Q: The target is the flagellar FliJ protein from Nitrospirota bacterium.

Target sequence: MFRYRLEPLLRYRKSLEDDQQRALAIANRGLYVQINKITELENSRDAAMTWRLKTHEASTHSPHLLLYDKYLDGVNFDIKFHQELRRVTQLNVDLERKKLLDLVKKRRTIELHRDRLKERYSKEQSRKERIENDEMAIMRAGRTEMSHA

Starting binder sequence: MNEFEKALAELIRRFLSEMEKILEDDEEFLASISSDDFDPPIYRLFKEHNPETKKAFKKLQALLNAIERDD

Computed backbone of the complex, before any changes:
């Protein structure tokens, strides 16, 4: 039966790859949290702009217009902050993805080596079987010849 | 510190003082308004947004402290 001497190393590399896939998933979740937060803030901005328009239509000089402008300044600040944070979390995703790709390459190298050795083993077993089958056929032909000879 | 942690800490430091000022202004406004009679949409917008901003501010302060207190 085929046994790969580096199987413990291959299992260890696969476990490192699995761990890194989880790390990448966590990084991606952080990125999507920022994308979702930006959308929420953009919706809040849109709502405030709608109410500001209605307020301005009712009274050109309403003191509430200044409050809407102050709120909008705050939301625009929040949007800018979360846009920059999205870029930083994208950096984290890129770093974790690079680590994963390196681990995938290392694991594939070991798997390719194992596959080559397994193929050689399988070819040698097939060769041995042909030799045994030929020997059995020769023995059967000899028995038959002796019976009629 | 890794490259991501450095970028994150730098971002937080740049924004933290302005965020604190916005929170102080918002809390001052919220303390000045009545809850009894008229509830214009702008008051509701501030009331809904303020708790989320406070939560985010506290999380960012804690995160910055954790990043920068590495041995």
């Amino acid at each position: 039966m085929f046994r790969y001497r580096l199987e413990p190393l291959l299992r260890y590399r696969k476990s490192l790859e699995d761990d890194q896939q989880r790390a990448l998933a966590i990084a991606n979740r952080g990125l999507y949290v920022q994308i979702n937060k930006i959308t929420e803030l953009e919706n809040s901005r849109d709502a405030a702009m709608t109410w500001r328009l209605k307020t301005h239509e009712a009274s050109t000089h309403s003191p509430h217009l200044l409050l809407y402008d102050k709120y909008l300044d705050g939301v625009n600040f929040d949007i800018k902050f979360h846009q920059e944070l999205r870029r930083v979390t994208q950096l984290n995703v890129d770093l974790e993805r690079k680590k994963l790709l390196d681990l995938v390459k290392k694991r594939r190298t070991i798997e390719l080596h194992r596959d080559r050795l397994k193929e050689r083993y399988s070819k040698e077993q097939s060769r041995k079987e042909r030799i045994e089958n030929d020997e059995m056929a020769i023995m059967r032909a000899g028995r038959t010849e002796m019976s009629h000879a | 510190m890794n490259e991501f942690e450095k970028a994150l800490a730098e971002l937080i430091r740049r924004f933290l003082s302005e965020m604190e000022k916005i929170l102080e202004d918002d809390e001052e406004f919220l303390a000045s308004i009545s809850s009894d009679d008229f509830d214009p949409p702008i008051y509701r917008l501030f009331k809904e947004h303020n708790p989320e901003t406070k939560k985010a501010f506290k999380k960012l302060q804690a995160l910055l402290n954790a990043i920068e207190r590495d041995d």

A: Everything said here about structures and binding comes from computational prediction, with nothing measured.

Q: In the first round, is the binder substitution F15E predicted to weaken or strengthen association with the target?

A: Weaken it, greatly. F15, in the binder's first helix, lies against the target's F77, K80, F81 and E84. With glutamate there, the binder has no reliably modelled position on the target. A charged side chain is probably a poor replacement for a ring beside two phenylalanines, and the target's E84 may repel it.

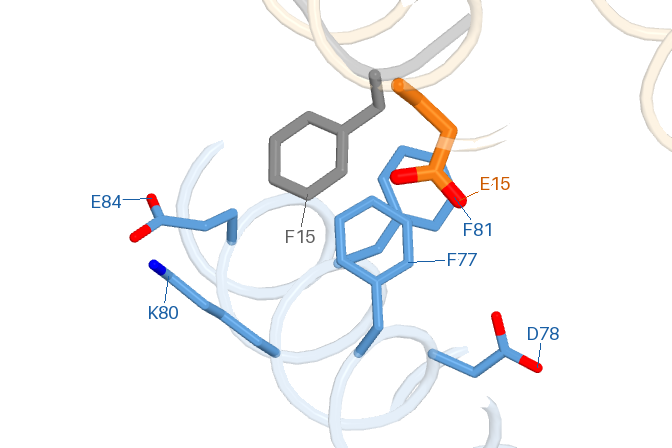
F15E near the target's F77, D78, K80, F81 and E84, with the old side chain gray, the new one orange and target residues blue. In every panel, a dashed line is a polar contact in that particular model; some don't hold up in repeat predictions, and the text doesn't count them.

Q: What is the predicted verdict on E18R?

A: Beneficial. Both side chains at this first-helix position rest against the target's F77. Elsewhere, the binder's F38 reaches the target's H64, while the binder's I42 loses a backbone hydrogen bond to the target's Y68. Arginine's positive charge may suit an aromatic neighbour better than glutamate's negative one, though the contacts alone do not establish that. E18R joins the parent sequence, the best design so far, against which each new substitution is judged.

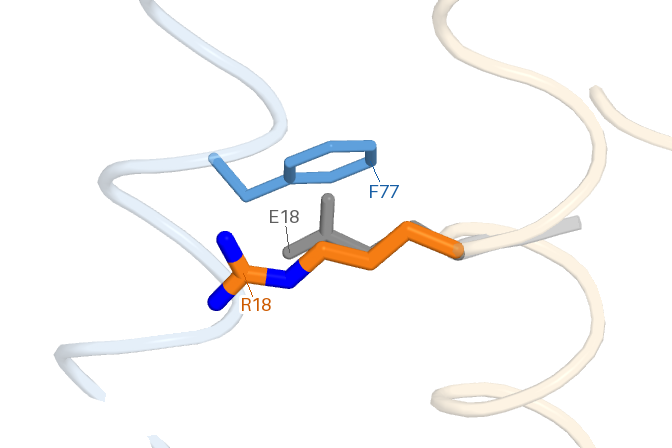
E18R beside the target's F77.

Q: Would I42M be expected to help or hurt the interaction?

A: Hurt, badly. Near the start of the binder's second helix, I42 meets the target's H64, L67 and Y68. Methionine trades H64 for Y71, and the binder's L45 loses the target's A48 and Y68. The binder's M19 also leaves the target's F81, although its F29 and F38 gain contacts. Compact, branched isoleucine may seat this region better than a longer, flexible chain.

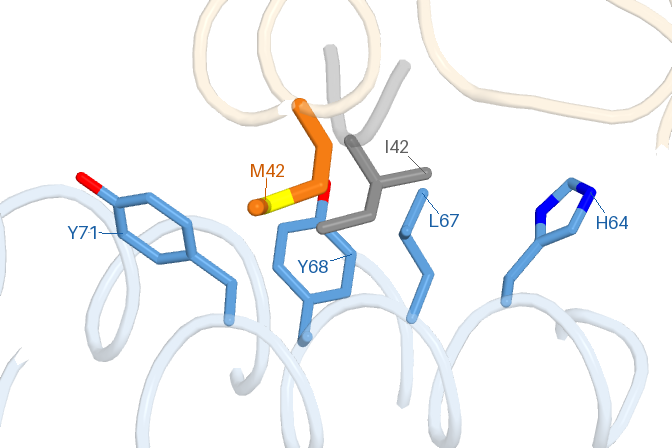
I42M among the target's H64, L67, Y68 and Y71.

Q: Does F15H weaken or strengthen the modelled association?

A: It weakens it sharply. Histidine keeps the target's F77 and F81 and forms a hydrogen bond to D78, but gives up K80 and E84. Along the same helix, the binder's M19 loses the target's F77 and F81, and its L8 shifts from V88 to L85. A smaller, more polar ring seems unable to hold the helix as phenylalanine does.

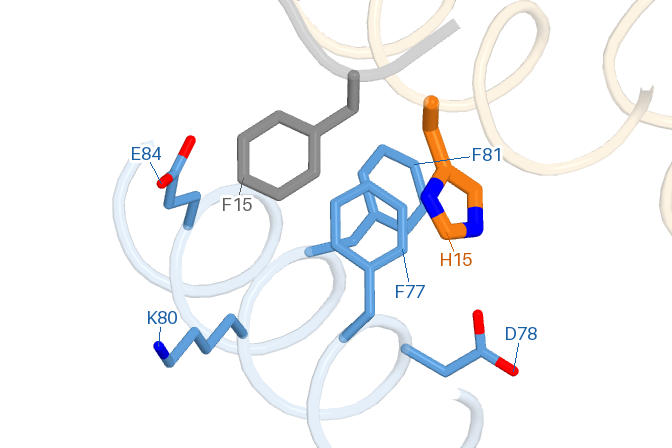
F15H with the target's F77, D78, K80, F81 and E84.

Q: And the computed verdict on F15W?

A: Detrimental, though less so than histidine. Tryptophan likewise touches the target's F77 and F81, hydrogen-bonds to D78 and lets go of K80 and E84, but the binder's other contacts hold. Its large hydrophobic surface may preserve more of the packing, while its shape fits less well than phenylalanine's.

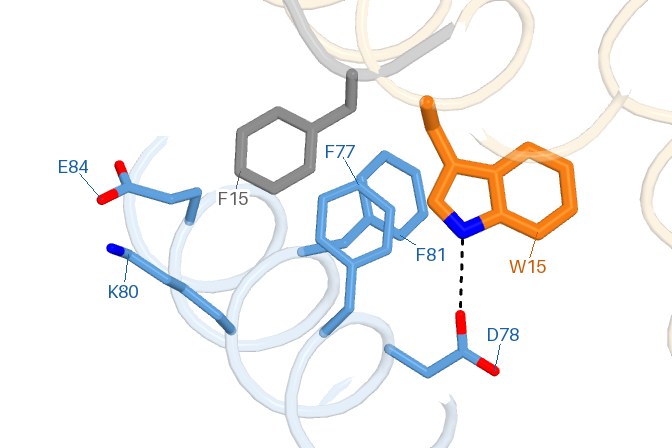
F15W with the target's F77, D78, K80, F81 and E84.

Q: Would L8S help or hurt, according to the predictions?

A: Hurt, severely. L8, early in the binder's first helix, sits against the target's V88. With serine, no dependable arrangement of the complex emerges. Small, polar serine probably cannot cover that hydrophobic spot, and it may also destabilize the binder's own helix.

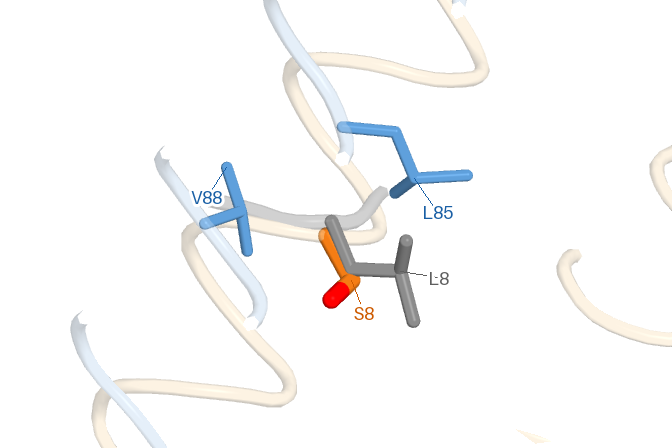
L8S near the target's L85 and V88.

Q: Is F46S predicted to loosen or tighten the association?

A: Loosen it a great deal. In the parent sequence, F46 extends from the second helix to the target's L67, K70 and Y71. The serine variant cannot be placed on the target with confidence. The likely cause is the loss of a broad nonpolar surface suited to leucine, a tyrosine ring and the hydrocarbon stem of lysine.

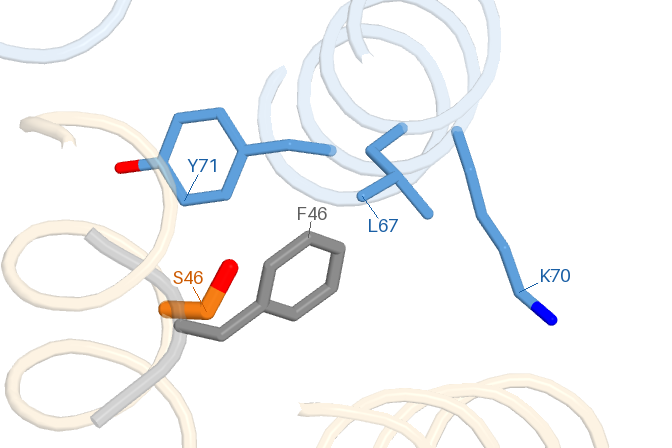
F46S near the target's L67, K70 and Y71.

Q: What verdict do the predictions give L45V?

A: Strongly detrimental. From the second helix, L45 reaches the target's A48, W51, Y68 and Y71, whereas valine retains only Y71. The binder's F29 and F38 pick up the target's K70 and P63 respectively, and its M19 loses the target's F81. Valine is still hydrophobic, but apparently too short to bridge this largely aromatic patch.

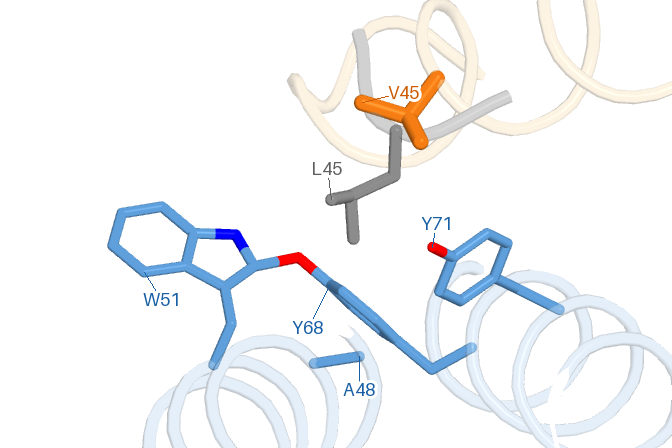
L45V among the target's A48, W51, Y68 and Y71.

Q: Should F15A be expected to help or hurt?

A: Hurt, by a wide margin. Alanine touches only the target's F81, losing F77, K80 and E84. The binder's L8 and M19 also lose their hold on the target, although its I42 regains the backbone hydrogen bond to the target's Y68. Together with the other replacements here, this suggests that phenylalanine's particular size and nonpolar character support the placement of the first helix.

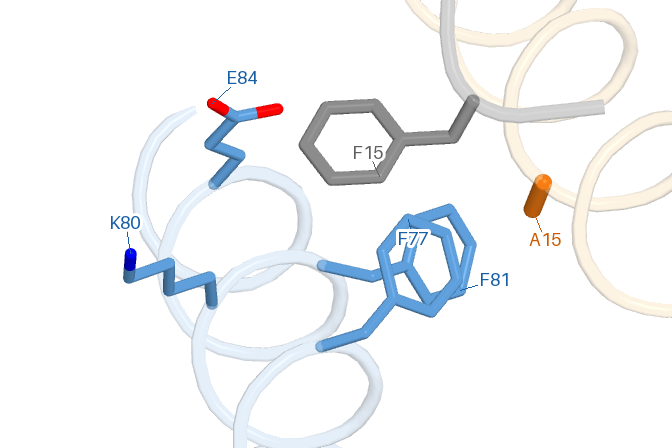
F15A with the target's F77, K80, F81 and E84.

Q: Does I22F weaken or strengthen the predicted association?

A: It weakens it. I22, in the first helix, contacts the target's F77, and phenylalanine keeps that contact while adding G74. Elsewhere, the binder's Y43 gains the target's L67, and its F38 loses the target's H64. The contacts offer no clear explanation, though the larger ring may nudge the binder into a poorer fit.

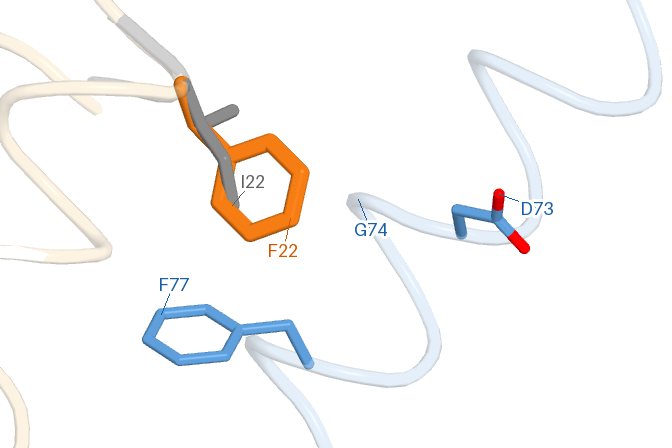
I22F near the target's D73, G74 and F77.

Q: The modelled verdict on H49R?

A: Beneficial. H49, in the second helix, lies against the target's Y71 and hydrogen-bonds to D78. Arginine keeps Y71, forms a salt bridge with D78 and reaches G74, hydrogen-bonding to its backbone. The binder's M19 loses the target's F81. Arginine's length and positive charge plausibly let it serve both the acidic side chain and the backbone, which glycine leaves accessible. The parent sequence now carries E18R and H49R.

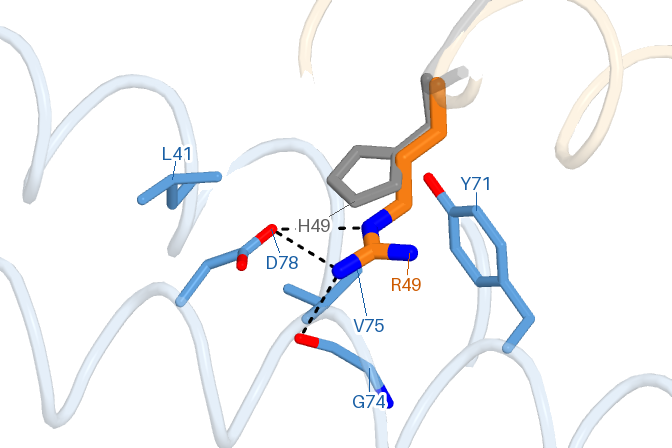
H49R with the target's L41, Y71, G74, V75 and D78.

Q: Would I42F help or hurt the computed interaction?

A: Hurt, heavily. In the current parent sequence, I42 contacts the target's H64, L67, Y68 and Y71. Phenylalanine exchanges H64 for A48, and the binder's F29 gains the target's K70. As with methionine, the side chain stays hydrophobic yet leaves H64, which suggests that shape matters here.

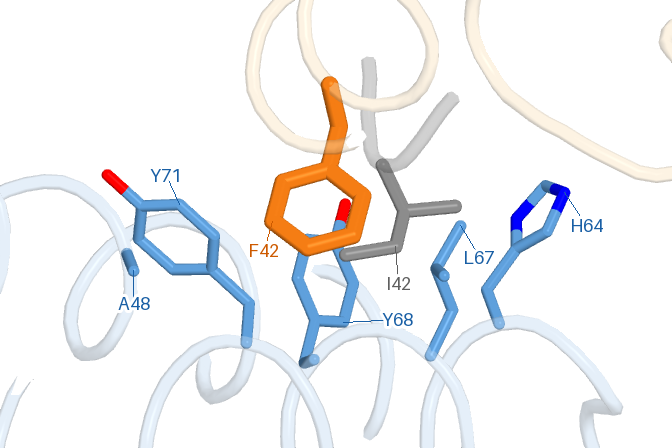
I42F among the target's A48, H64, L67, Y68 and Y71.

Q: Is E52A predicted to weaken or strengthen the association?

A: It does neither. E52, in the second helix, only grazes the target's K37, and alanine makes no consistent contact with the target. Those opposite charges seem to contribute little at such a marginal contact. The parent sequence keeps E52.

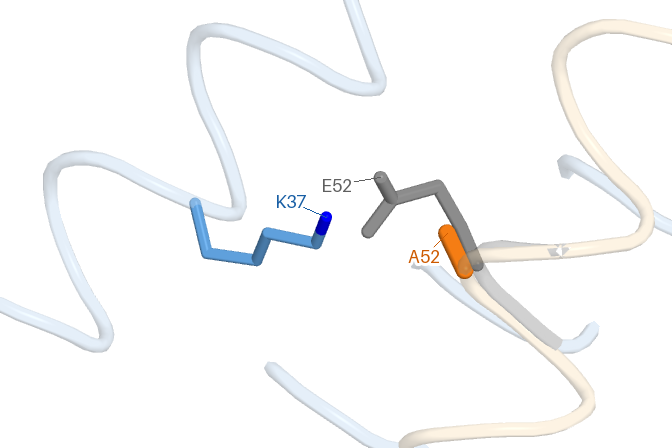
E52A near the target's K37.

Q: What is the predicted verdict on I42M, now that the parent sequence includes H49R?

A: Detrimental, though less severely than before. Methionine keeps the target's L67, Y68 and Y71 and swaps H64 for W51. The binder's P40 also loses the target's H64. New interactions appear, including a salt bridge from the binder's R14 to the target's E84 and a backbone hydrogen bond between the binder's D37 and the target's H64, but they do not compensate. Isoleucine again appears to be the better fit.

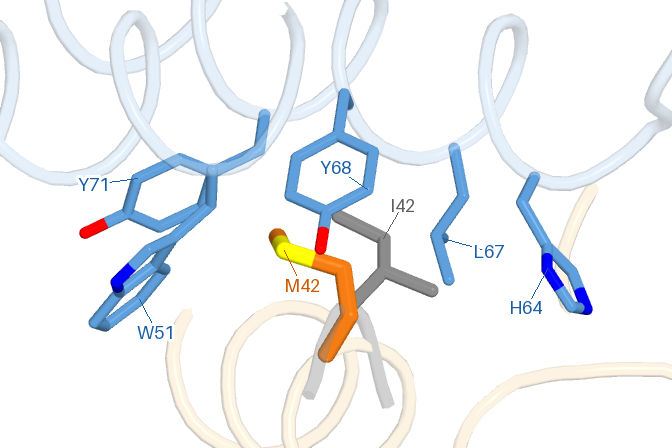
I42M among the target's W51, H64, L67, Y68 and Y71.

Q: Would F29L be expected to help or hurt?

A: Neither, really. F29, late in the first helix, touches the target's L67, and so does leucine. The binder's R14 gains a salt bridge with the target's E84, and its Y43 meets the target's L67, with no clear net effect. This contact apparently does not require a ring. The parent sequence is unchanged.

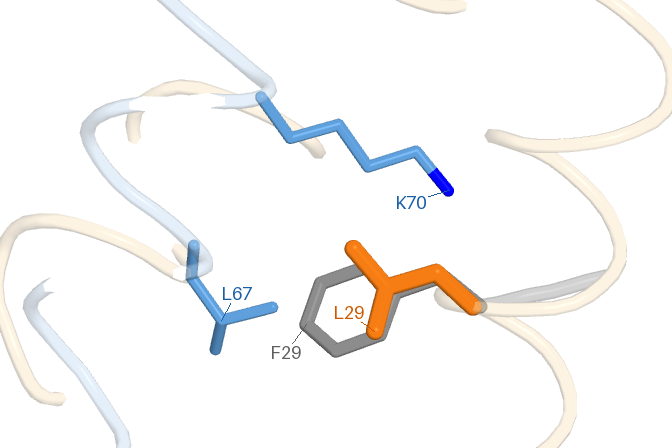
F29L near the target's L67 and K70.

Q: Does D25Q weaken or strengthen the modelled association?

A: It makes no real difference. Aspartate and glutamine at this first-helix position both just brush the target's K70, so the negative charge probably adds little. The substitution is not carried forward.

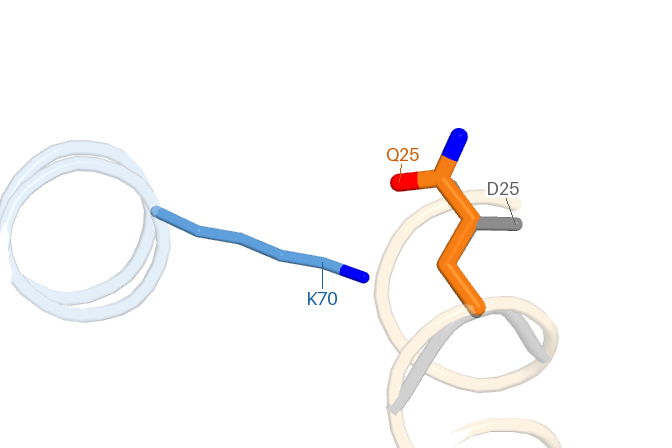
D25Q near the target's K70.

Q: Which design comes out best overall?

A: The one with E18R and H49R, which is predicted to bind far better than the starting design and has a confidently modelled interface.

Final binder sequence: MNEFEKALAELIRRFLSRMEKILEDDEEFLASISSDDFDPPIYRLFKERNPETKKAFKKLQALLNAIERDD

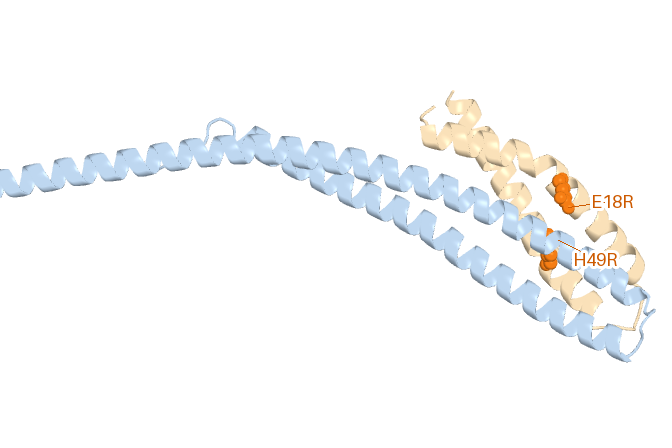
The whole final complex, with the target pale blue, the binder pale orange and the side chains changed by E18R and H49R as orange spheres.

Q: What does this target want from a binder?

A: The predictions favor closely fitted hydrophobic side chains on both binder helices. The first helix needs leucine's nonpolar bulk at position 8, against the target's V88, and phenylalanine at 15, by the target's F77 and F81. On the second, they favor branched isoleucine at 42, leucine's reach at 45 and phenylalanine at 46, together covering the target's L67, Y68 and Y71. Arginine is preferred at 18, beside the target's F77, and at 49, where it engages the target's D78 and the backbone of G74. Binder positions 25, 29 and 52 tolerate the replacements tried.

The predictions argue against shrinking the hydrophobic anchors or making them polar, and against tryptophan at 15, phenylalanine at 22, or methionine or phenylalanine at 42. On this surface, an added hydrogen bond or extra bulk is not expected to make up for a poorer fit.